A binder that settles on a sheet of protein strands faces a chemical compromise: it must cover nonpolar surface while leaving nearby polar and charged groups with either water or a new partner. That was the problem at this site on CusF, a copper-binding protein from Alphaproteobacteria, where strands and an adjoining loop presented a mixture of hydrophobic, polar and charged side chains. The binder was an antibody Fv. All structures and changes in binding described here came from a computational model that evaluated predicted interfaces, and none was measured.

Target sequence: MKKILPAILLAIATAGASQPAFAHGATQPKHGGIVSMSGETLFELVNAPTGIQLFVVDDDEPVVATAMTAKLSLDAGGKTQNIMLKPAAGNRFDGPVLKLKPGAKLGVLVIDKTSQAHLGTTFIIK

Starting Fv: VH: QVQLVQSGAEVKKPGASVKVSCKASGYTSTNALSNWVRQAPGQGLEWMGLIGDGVPITNYAQKLQGRVTMTTDTSTSTAYMELRSLRSDDTAVYYCARKDSHSRDLYWGQGTLVTVSS VL: DIQMTQSPSSLSASVGDRVTITCKASQNEEISVGWYQQKPGKAPKRLIYSTSKLASGVPSRFSGSGSGTEFTLTISNLQPEDFATYYCQQDGDFTWTFGQGTKLEIK

Predicted starting complex, target first:
Amino acid sequence: MKKILPAILLAIATAGASQPAFAHGATQPKHGGIVSMSGETLFELVNAPTGIQLFVVDDDEPVVATAMTAKLSLDAGGKTQNIMLKPAAGNRFDGPVLKLKPGAKLGVLVIDKTSQAHLGTTFIIK
Amino acid sequence: QVQLVQSGAEVKKPGASVKVSCKASGYTSTNALSNWVRQAPGQGLEWMGLIGDGVPITNYAQKLQGRVTMTTDTSTSTAYMELRSLRSDDTAVYYCARKDSHSRDLYWGQGTLVTVSS
Amino acid sequence: DIQMTQSPSSLSASVGDRVTITCKASQNEEISVGWYQQKPGKAPKRLIYSTSKLASGVPSRFSGSGSGTEFTLTISNLQPEDFATYYCQQDGDFTWTFGQGTKLEIK
Repeated sequence: MKKILPAILLAIATAGASQPAFAHGATQPKHGGIVSMSGETLFELVNAPTGIQLFVVDDDEPVVATAMTAKLSLDAGGKTQNIMLKPAAGNRFDGPVLKLKPGAKLGVLVIDKTSQAHLGTTFIIK
Repeated sequence: QVQLVQSGAEVKKPGASVKVSCKASGYTSTNALSNWVRQAPGQGLEWMGLIGDGVPITNYAQKLQGRVTMTTDTSTSTAYMELRSLRSDDTAVYYCARKDSHSRDLYWGQGTLVTVSS
Repeated sequence: DIQMTQSPSSLSASVGDRVTITCKASQNEEISVGWYQQKPGKAPKRLIYSTSKLASGVPSRFSGSGSGTEFTLTISNLQPEDFATYYCQQDGDFTWTFGQGTKLEIK
């Protein structure tokens, strides 16, 4: 079993926000977005009014966003737009407001600045 | 260990296109990045672009934008680079370099010589 | 785009020497620098990644260092098999940029 404890440890301090551990609930959104699993990496994409938010959990461990670079590639209607995300608090990366049409493909690439290892997935917008 | 085998040498005329393949074998992952690098005779290394397999990321060098197309075939673990409207200064050895997800290892193909002459 | 300017363009050294190759980035950012060795007719081989980390199987006589805009590859106790061309490479903004190369000739 995985690091169920980050939500649980936070839940010790914030019991009302307790969520099931990442075991079988790893595919459930934590931030109200859409989820994509790629190998052992969970990506959650939130299209908030203030802009795109991406949350990354690798092998049940939230990543450290400031240790990484992240890029989105939006392919809509045969046109590709590359968007660099900015690291934010915890495992969150922030981007601009995007108009996401059904059928659009949104590629995610995250690279660890130190190891140069990469993580990635594809979202298909409903 | 991952091994990369590229397609064979090609001779082309100016104005033609060439498509080079790069097949990975051995242990491979589902989210690979393939970089393409070329080297003209007696010259240094020039990055051409990056394509993901399992991750729809594509990024081309600015000077090649519009002339290059990179694709992948996930079922065969093969990356492709197509260069159109060939000119004599496109004569080079073309390399693929692959990195799998979560890996720090970088593997190179053996290179493909493309000669463009009239 | 970040440009990588490498120096010297060539150098000559004897077995046992210590040599240093320098690479300068056009922008002052926290970039990740790789170093590559290439022998005639062969694909490049990565020696160093992330500025200072040895790639798998690379002898410890190779070392990388640097920060800001200046980066170095040092080869200590130069061996006959180290005759090659060396390239620095920027890798950190979803693009690669290579330096022009340094040809190391061993007497």

Binder residues carry the prefix H: for the heavy chain or L: for the light chain, and target residues have no prefix. Numbering is sequential along each chain and follows no antibody scheme. Each variant made one substitution in the running best, initially the starting Fv, and was compared with it.

## Variant 1: H:L33K

H:L33K, in CDR-H1, was predicted to bind worse than the starting design. The leucine had rested against L109 and H118 of the target. With lysine, the model could not place the binder reliably, so no new contacts could be described. A charged amino group is costly to remove from water, and a neighbour such as L109 offers nothing in return, which may explain the result. The leucine was kept.

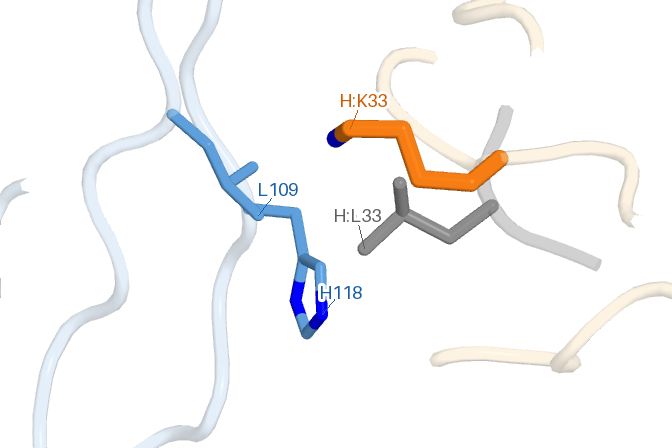
H:L33K beside target L109 and H118, with the old side chain in gray, the new one in orange and target residues in blue. In every panel, a dashed line is a polar contact in that particular model; the description keeps to bonds found in a majority of the models.

## Variant 2: H:P56F

The CDR-H2 substitution H:P56F produced a large predicted gain. Proline had touched G107 and T122. Phenylalanine kept those contacts and extended across S73, L74, D75 and K105, while its backbone formed a hydrogen bond to T122. The backbone of H:G54 also bonded to T122, although H:N31 lost its backbone hydrogen bond to H118.

Glycine has no side chain, so G107 probably left room for a broad ring to lie against the strands. Replacing proline also frees a backbone NH and relaxes a conformational restraint, which may have helped the loop settle. This variant became the running best.

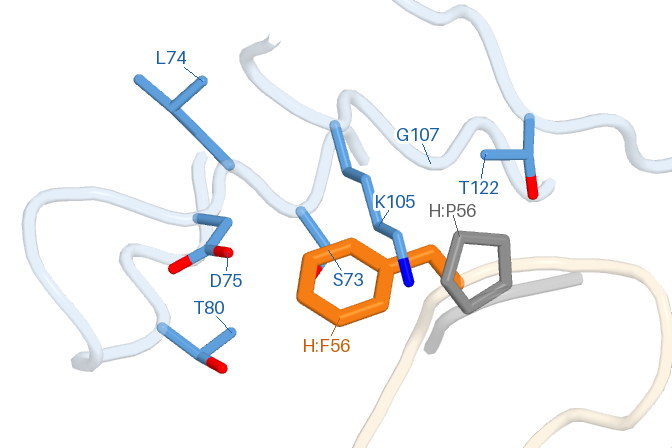
H:P56F with target S73, L74, D75, T80, K105, G107 and T122.

## Variant 3: H:S101I

Placing H:S101I in CDR-H3 was expected to hurt binding. Serine had both contacted H118 and hydrogen-bonded to its backbone. Isoleucine lay against H118 and L119 but had no hydroxyl to make that bond. Nearby, H:H102 exchanged its hydrogen bond to D58 for bonds to S38, and both H:N31 and H:V55 lost interactions with G120. The added nonpolar contact apparently did not repay the disruption of this polar network, and serine stayed.

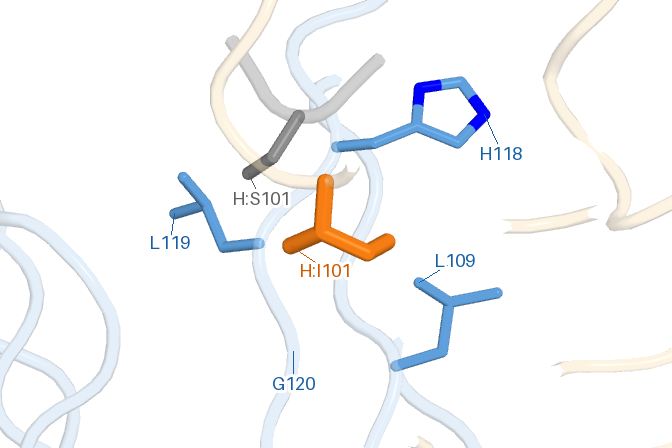
H:S101I with target L109, H118, L119 and G120.

## Variant 4: L:F94E

L:F94E, in CDR-L3, left predicted binding about the same. The phenylalanine had covered T69, A70, K71, M84, L109 and I111. Glutamate retained contact with L109 and I111 and formed a salt bridge with K71, while L:D91 gained a hydrogen bond to Q116. The new polar interactions may have offset the lost packing, since this patch offered both hydrophobic surface and a positive charge. With no clear advantage, the substitution was not carried forward.

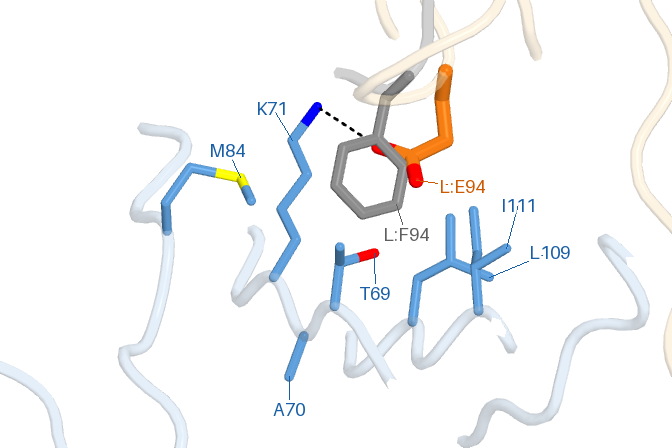
L:F94E with target T69, A70, K71, M84, L109 and I111.

## Variant 5: H:G54R

In CDR-H2, H:G54R was predicted to be harmless, though no improvement. Glycine had bonded to T122 through its backbone, whereas arginine only grazed that residue. Elsewhere, H:N31 regained its backbone bond to H118, H:N59 bonded to N82 and H:K99 met Q116. Against this, H:H102 lost its hydrogen bonds to D58 and H118, and H:F56 lost its packing against T122. These changes seemed to cancel, and the long, charged side chain found no partner of its own. Glycine was retained.

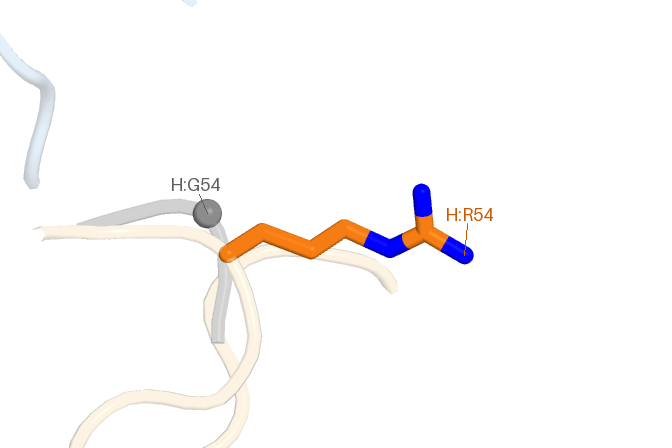
H:G54R, with no target residue near enough to be drawn.

## Variant 6: H:I57F

The variant carrying H:I57F, also in CDR-H2, was a better predicted binder. Isoleucine had lain against S73 and L109, and phenylalanine reached K71 and N82 as well. An aromatic face can pack against the methylene groups of lysine and the flat amide of asparagine, so a polar neighbourhood need not demand a polar side chain. Wider coverage was the likely source of the gain. The running best now contained both H:F56 and H:F57.

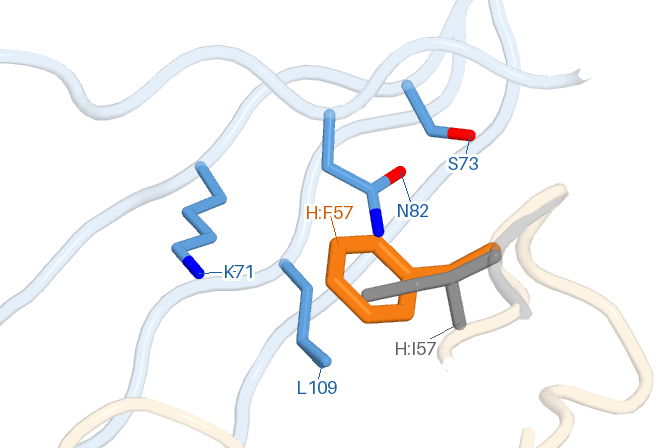
H:I57F with target K71, S73, N82 and L109.

## Variant 7: H:N31Y

A large predicted loss followed H:N31Y in CDR-H1. Asparagine had hydrogen-bonded to S38 and to the backbone of G120. Tyrosine touched the same residues but made neither bond. H:F56 also lost packing against T122, as did H:H102 against D58, and the contacts around H118 rearranged. A compact amide apparently suited the spacing of these polar partners, whereas the tyrosine hydroxyl, at the far end of a ring, could not stand in for it. The running best kept asparagine.

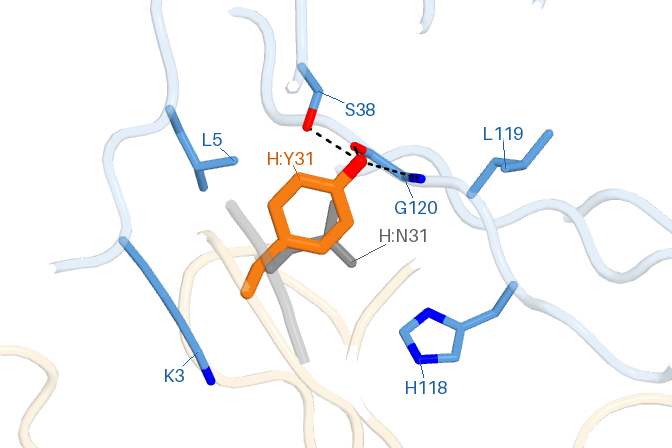
H:N31Y with nearby target residues, including S38, H118, L119 and G120.

## Variant 8: L:Y49L

The framework substitution L:Y49L made no appreciable difference to predicted binding. In the running best, the tyrosine only brushed S115 in the target loop, and leucine did the same. With so little surface engaged, exchanging an aromatic side chain for an aliphatic one probably had little to affect. Tyrosine remained.

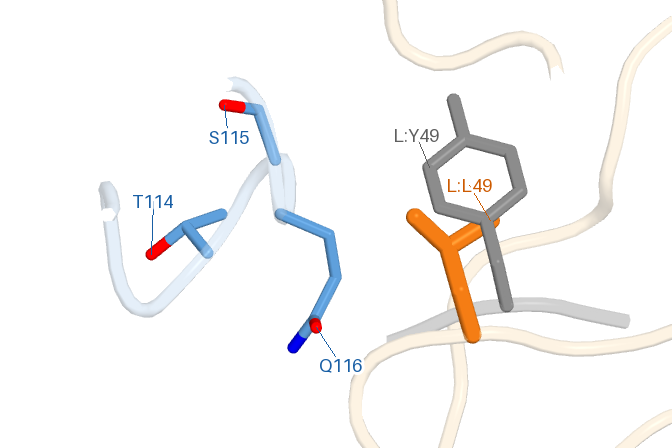
L:Y49L with target T114, S115 and Q116.

## Variant 9: H:V55Q

H:V55Q, in CDR-H2, gave a poorer predicted binder. Valine had packed against G120 and T121, but glutamine made only a glancing contact with T122. Its neighbours were affected too: H:F56 lost contact with L74 and a backbone hydrogen bond to S73, while H:F57 left N82 for L72 and V108. H:N31 regained its backbone bond to H118, evidently without making up the difference. The flexible, polar side chain seemed less able than a branched hydrophobic one to seat this loop, and it was discarded.

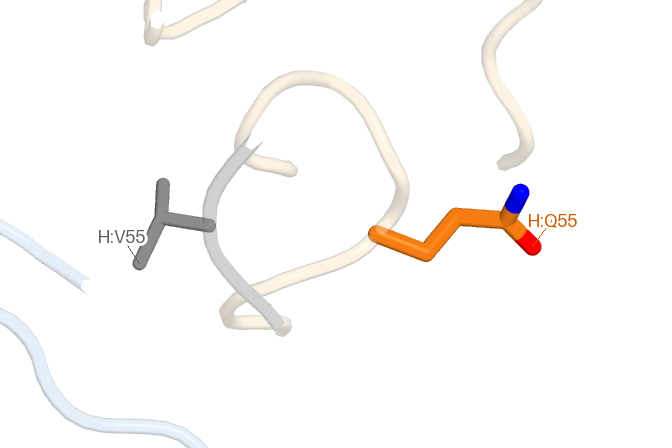
H:V55Q, shown with the old binder laid onto the new pose and no target residue near enough to be drawn.

## Variant 10: H:R104P

Predicted binding was essentially unchanged by H:R104P in CDR-H3. Arginine and proline each made only marginal contact with S115, which suggested that the positive charge had contributed little. L:Y49 gained contact with Q116, while the H:F56 bond to S73, the H:S101 bond to H118 and the packing of H:H102 against D58 disappeared. The contacts did not explain why those losses cost so little. The running best was unchanged.

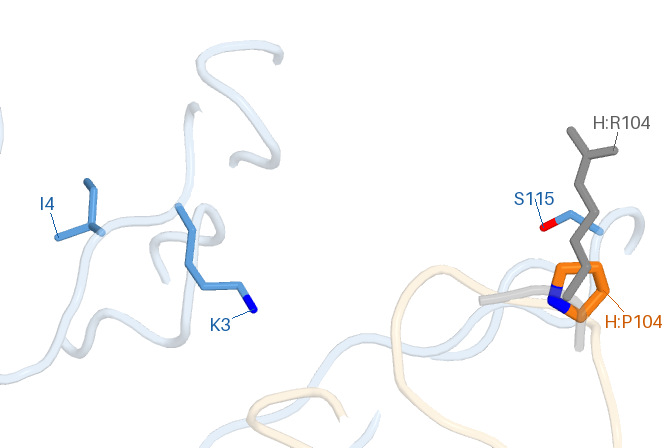
H:R104P with target K3, I4 and S115.

## Variant 11: H:T58H

H:T58H, in CDR-H2, brought neither a predicted gain nor a predicted loss. Threonine had bonded to N82 through its backbone, and histidine preserved that bond, as main-chain atoms allow. The histidine also touched T80, as did H:F56. These additions may have been too exposed to matter, showing that a longer list of contacts need not mean better predicted binding. Threonine was kept.

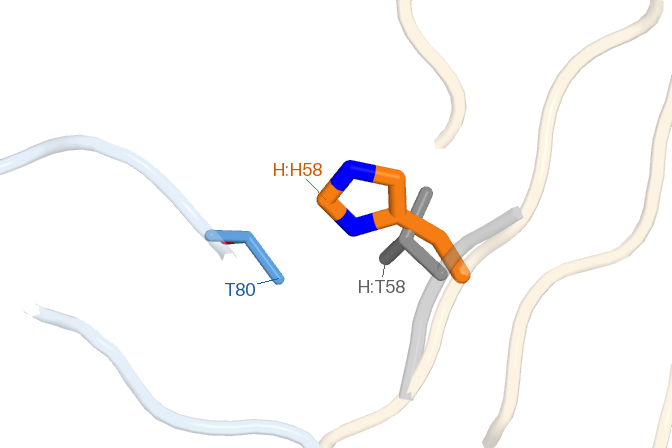
H:T58H with target T80.

## Variant 12: H:F57D

With H:F57D in CDR-H2, the Fv was predicted to bind far worse. The ring had spanned K71, S73, N82 and L109. Aspartate formed a salt bridge with K71 and a hydrogen bond to S73, and it still touched L109, but no longer reached N82. H:F56 lost its packing and backbone bond at S73, and H:V55 lost G120, although H:N31 regained its backbone bond to H118.

The new polar interactions probably could not repay the lost coverage and the cost of desolvating a carboxylate beside L109. A salt bridge to K71 had been tolerated from L:E94, so its value appeared to depend on what it replaced. Phenylalanine stayed.

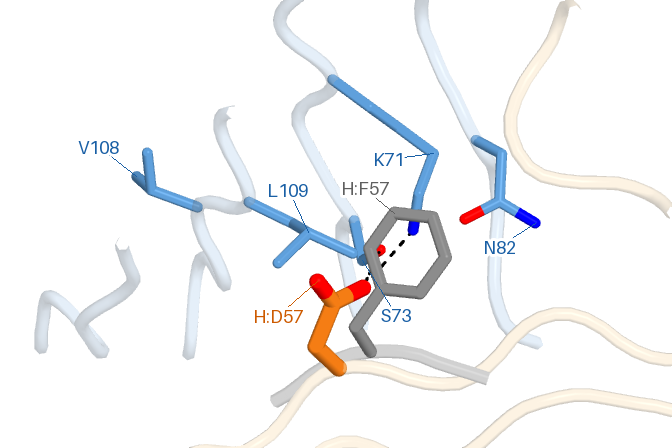
H:F57D with target K71, S73, N82, V108 and L109.

## Variant 13: H:V55I

H:V55I, in CDR-H2, was expected to help binding. Valine had contacted G120 and T121, whereas isoleucine lay against G120 and L109. H:N31 recovered its backbone bond to H118 and L:D93 met T69, while H:S101 lost packing against H118 and L:S32 lost its bond to Q116. Isoleucine preserves the branching of valine and adds one carbon, apparently enough to reach the hydrophobic L109. Since glutamine had fared worse here, length seemed useful only in a suitably shaped, nonpolar side chain. This variant became the running best.

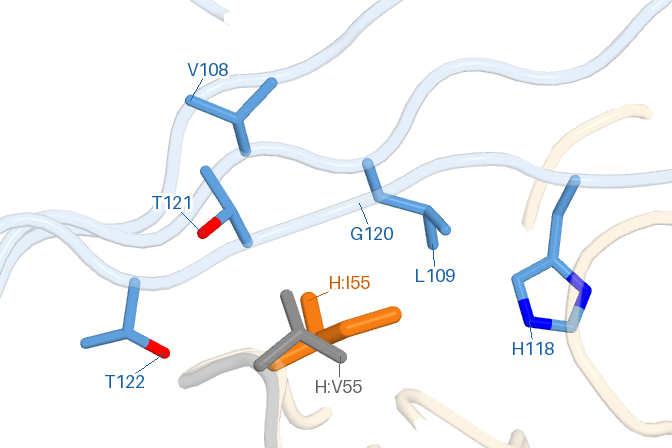
H:V55I with target V108, L109, H118, G120, T121 and T122.

## Variant 14: H:F56I

The CDR-H2 substitution H:F56I was predicted to be harmful. Isoleucine retained contact with K105 and T122 and the backbone bond to T122, but gave up S73, L74, D75 and G107, along with the backbone bond to S73. H:H102 also lost packing against D58. Like phenylalanine, isoleucine is hydrophobic and has a backbone NH, so those properties alone were not sufficient. Both proline and isoleucine had covered less than the ring, pointing to its size and flat shape as the advantage. H:F56 was retained.

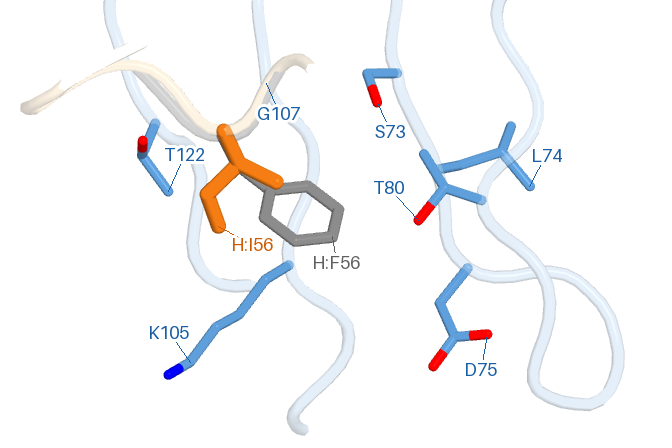
H:F56I with target S73, L74, D75, T80, K105, G107 and T122.

## Variant 15: L:E30D

L:E30D, in CDR-L1, was predicted to be neutral. Both acidic side chains only skimmed K113, and neither formed a salt bridge with it. L:D93 lost its contact with T69 at little apparent cost. Shortening a side chain at the rim while keeping its charge probably altered little, and glutamate was kept.

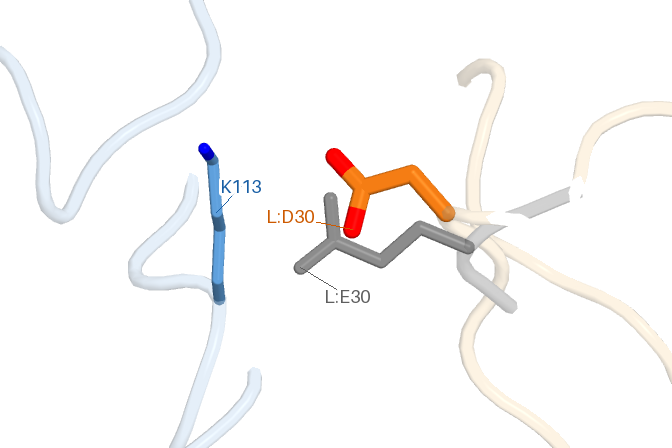
L:E30D with target K113.

## The resulting design

The best design overall was variant 13, which combined H:P56F, H:I57F and H:V55I and was predicted to bind far better than the starting Fv. Its interface was modelled with confidence.

Final Fv: VH: QVQLVQSGAEVKKPGASVKVSCKASGYTSTNALSNWVRQAPGQGLEWMGLIGDGIFFTNYAQKLQGRVTMTTDTSTSTAYMELRSLRSDDTAVYYCARKDSHSRDLYWGQGTLVTVSS VL: DIQMTQSPSSLSASVGDRVTITCKASQNEEISVGWYQQKPGKAPKRLIYSTSKLASGVPSRFSGSGSGTEFTLTISNLQPEDFATYYCQQDGDFTWTFGQGTKLEIK

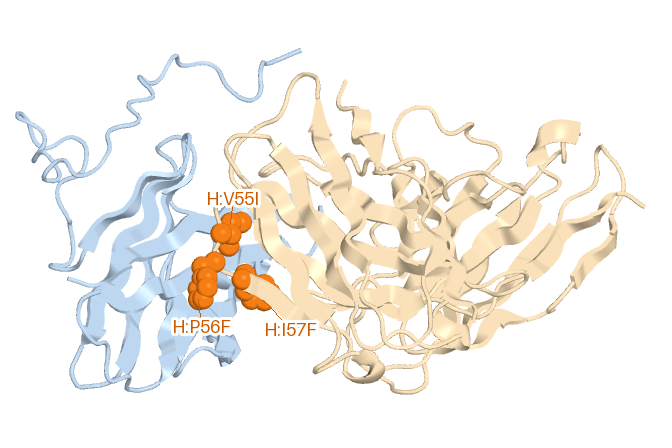
The whole final complex, with the target in pale blue, the binder in pale orange and side chains that differ from the start as orange spheres.

For this target, the predictions favored a hydrophobic stretch of CDR-H2 laid across the strands. H:55 preferred a branched aliphatic side chain reaching L109 and G120. H:56 preferred an aromatic ring over G107 and the surrounding S73, L74, D75, K105 and T122, and H:57 preferred another spanning K71, S73, N82 and L109. H:L33 added nonpolar cover for L109 and H118.

Beside this patch, the predictions favored compact hydrogen-bonding side chains: asparagine at H:31 for S38 and G120, and serine at H:101 for the H118 backbone. H:K99 and H:H102 also bonded to the target, but were never substituted. L:94 accepted either an aromatic ring or an acid paired with K71, and the substitutions at H:54, H:58, H:104, L:30 and L:49 made little predicted difference. The changes to avoid, according to the model, were a charge at H:33 or H:57, a polar side chain at H:55, a smaller side chain at H:56, and bulky replacements that sacrificed the hydrogen bonds of H:31 or H:101.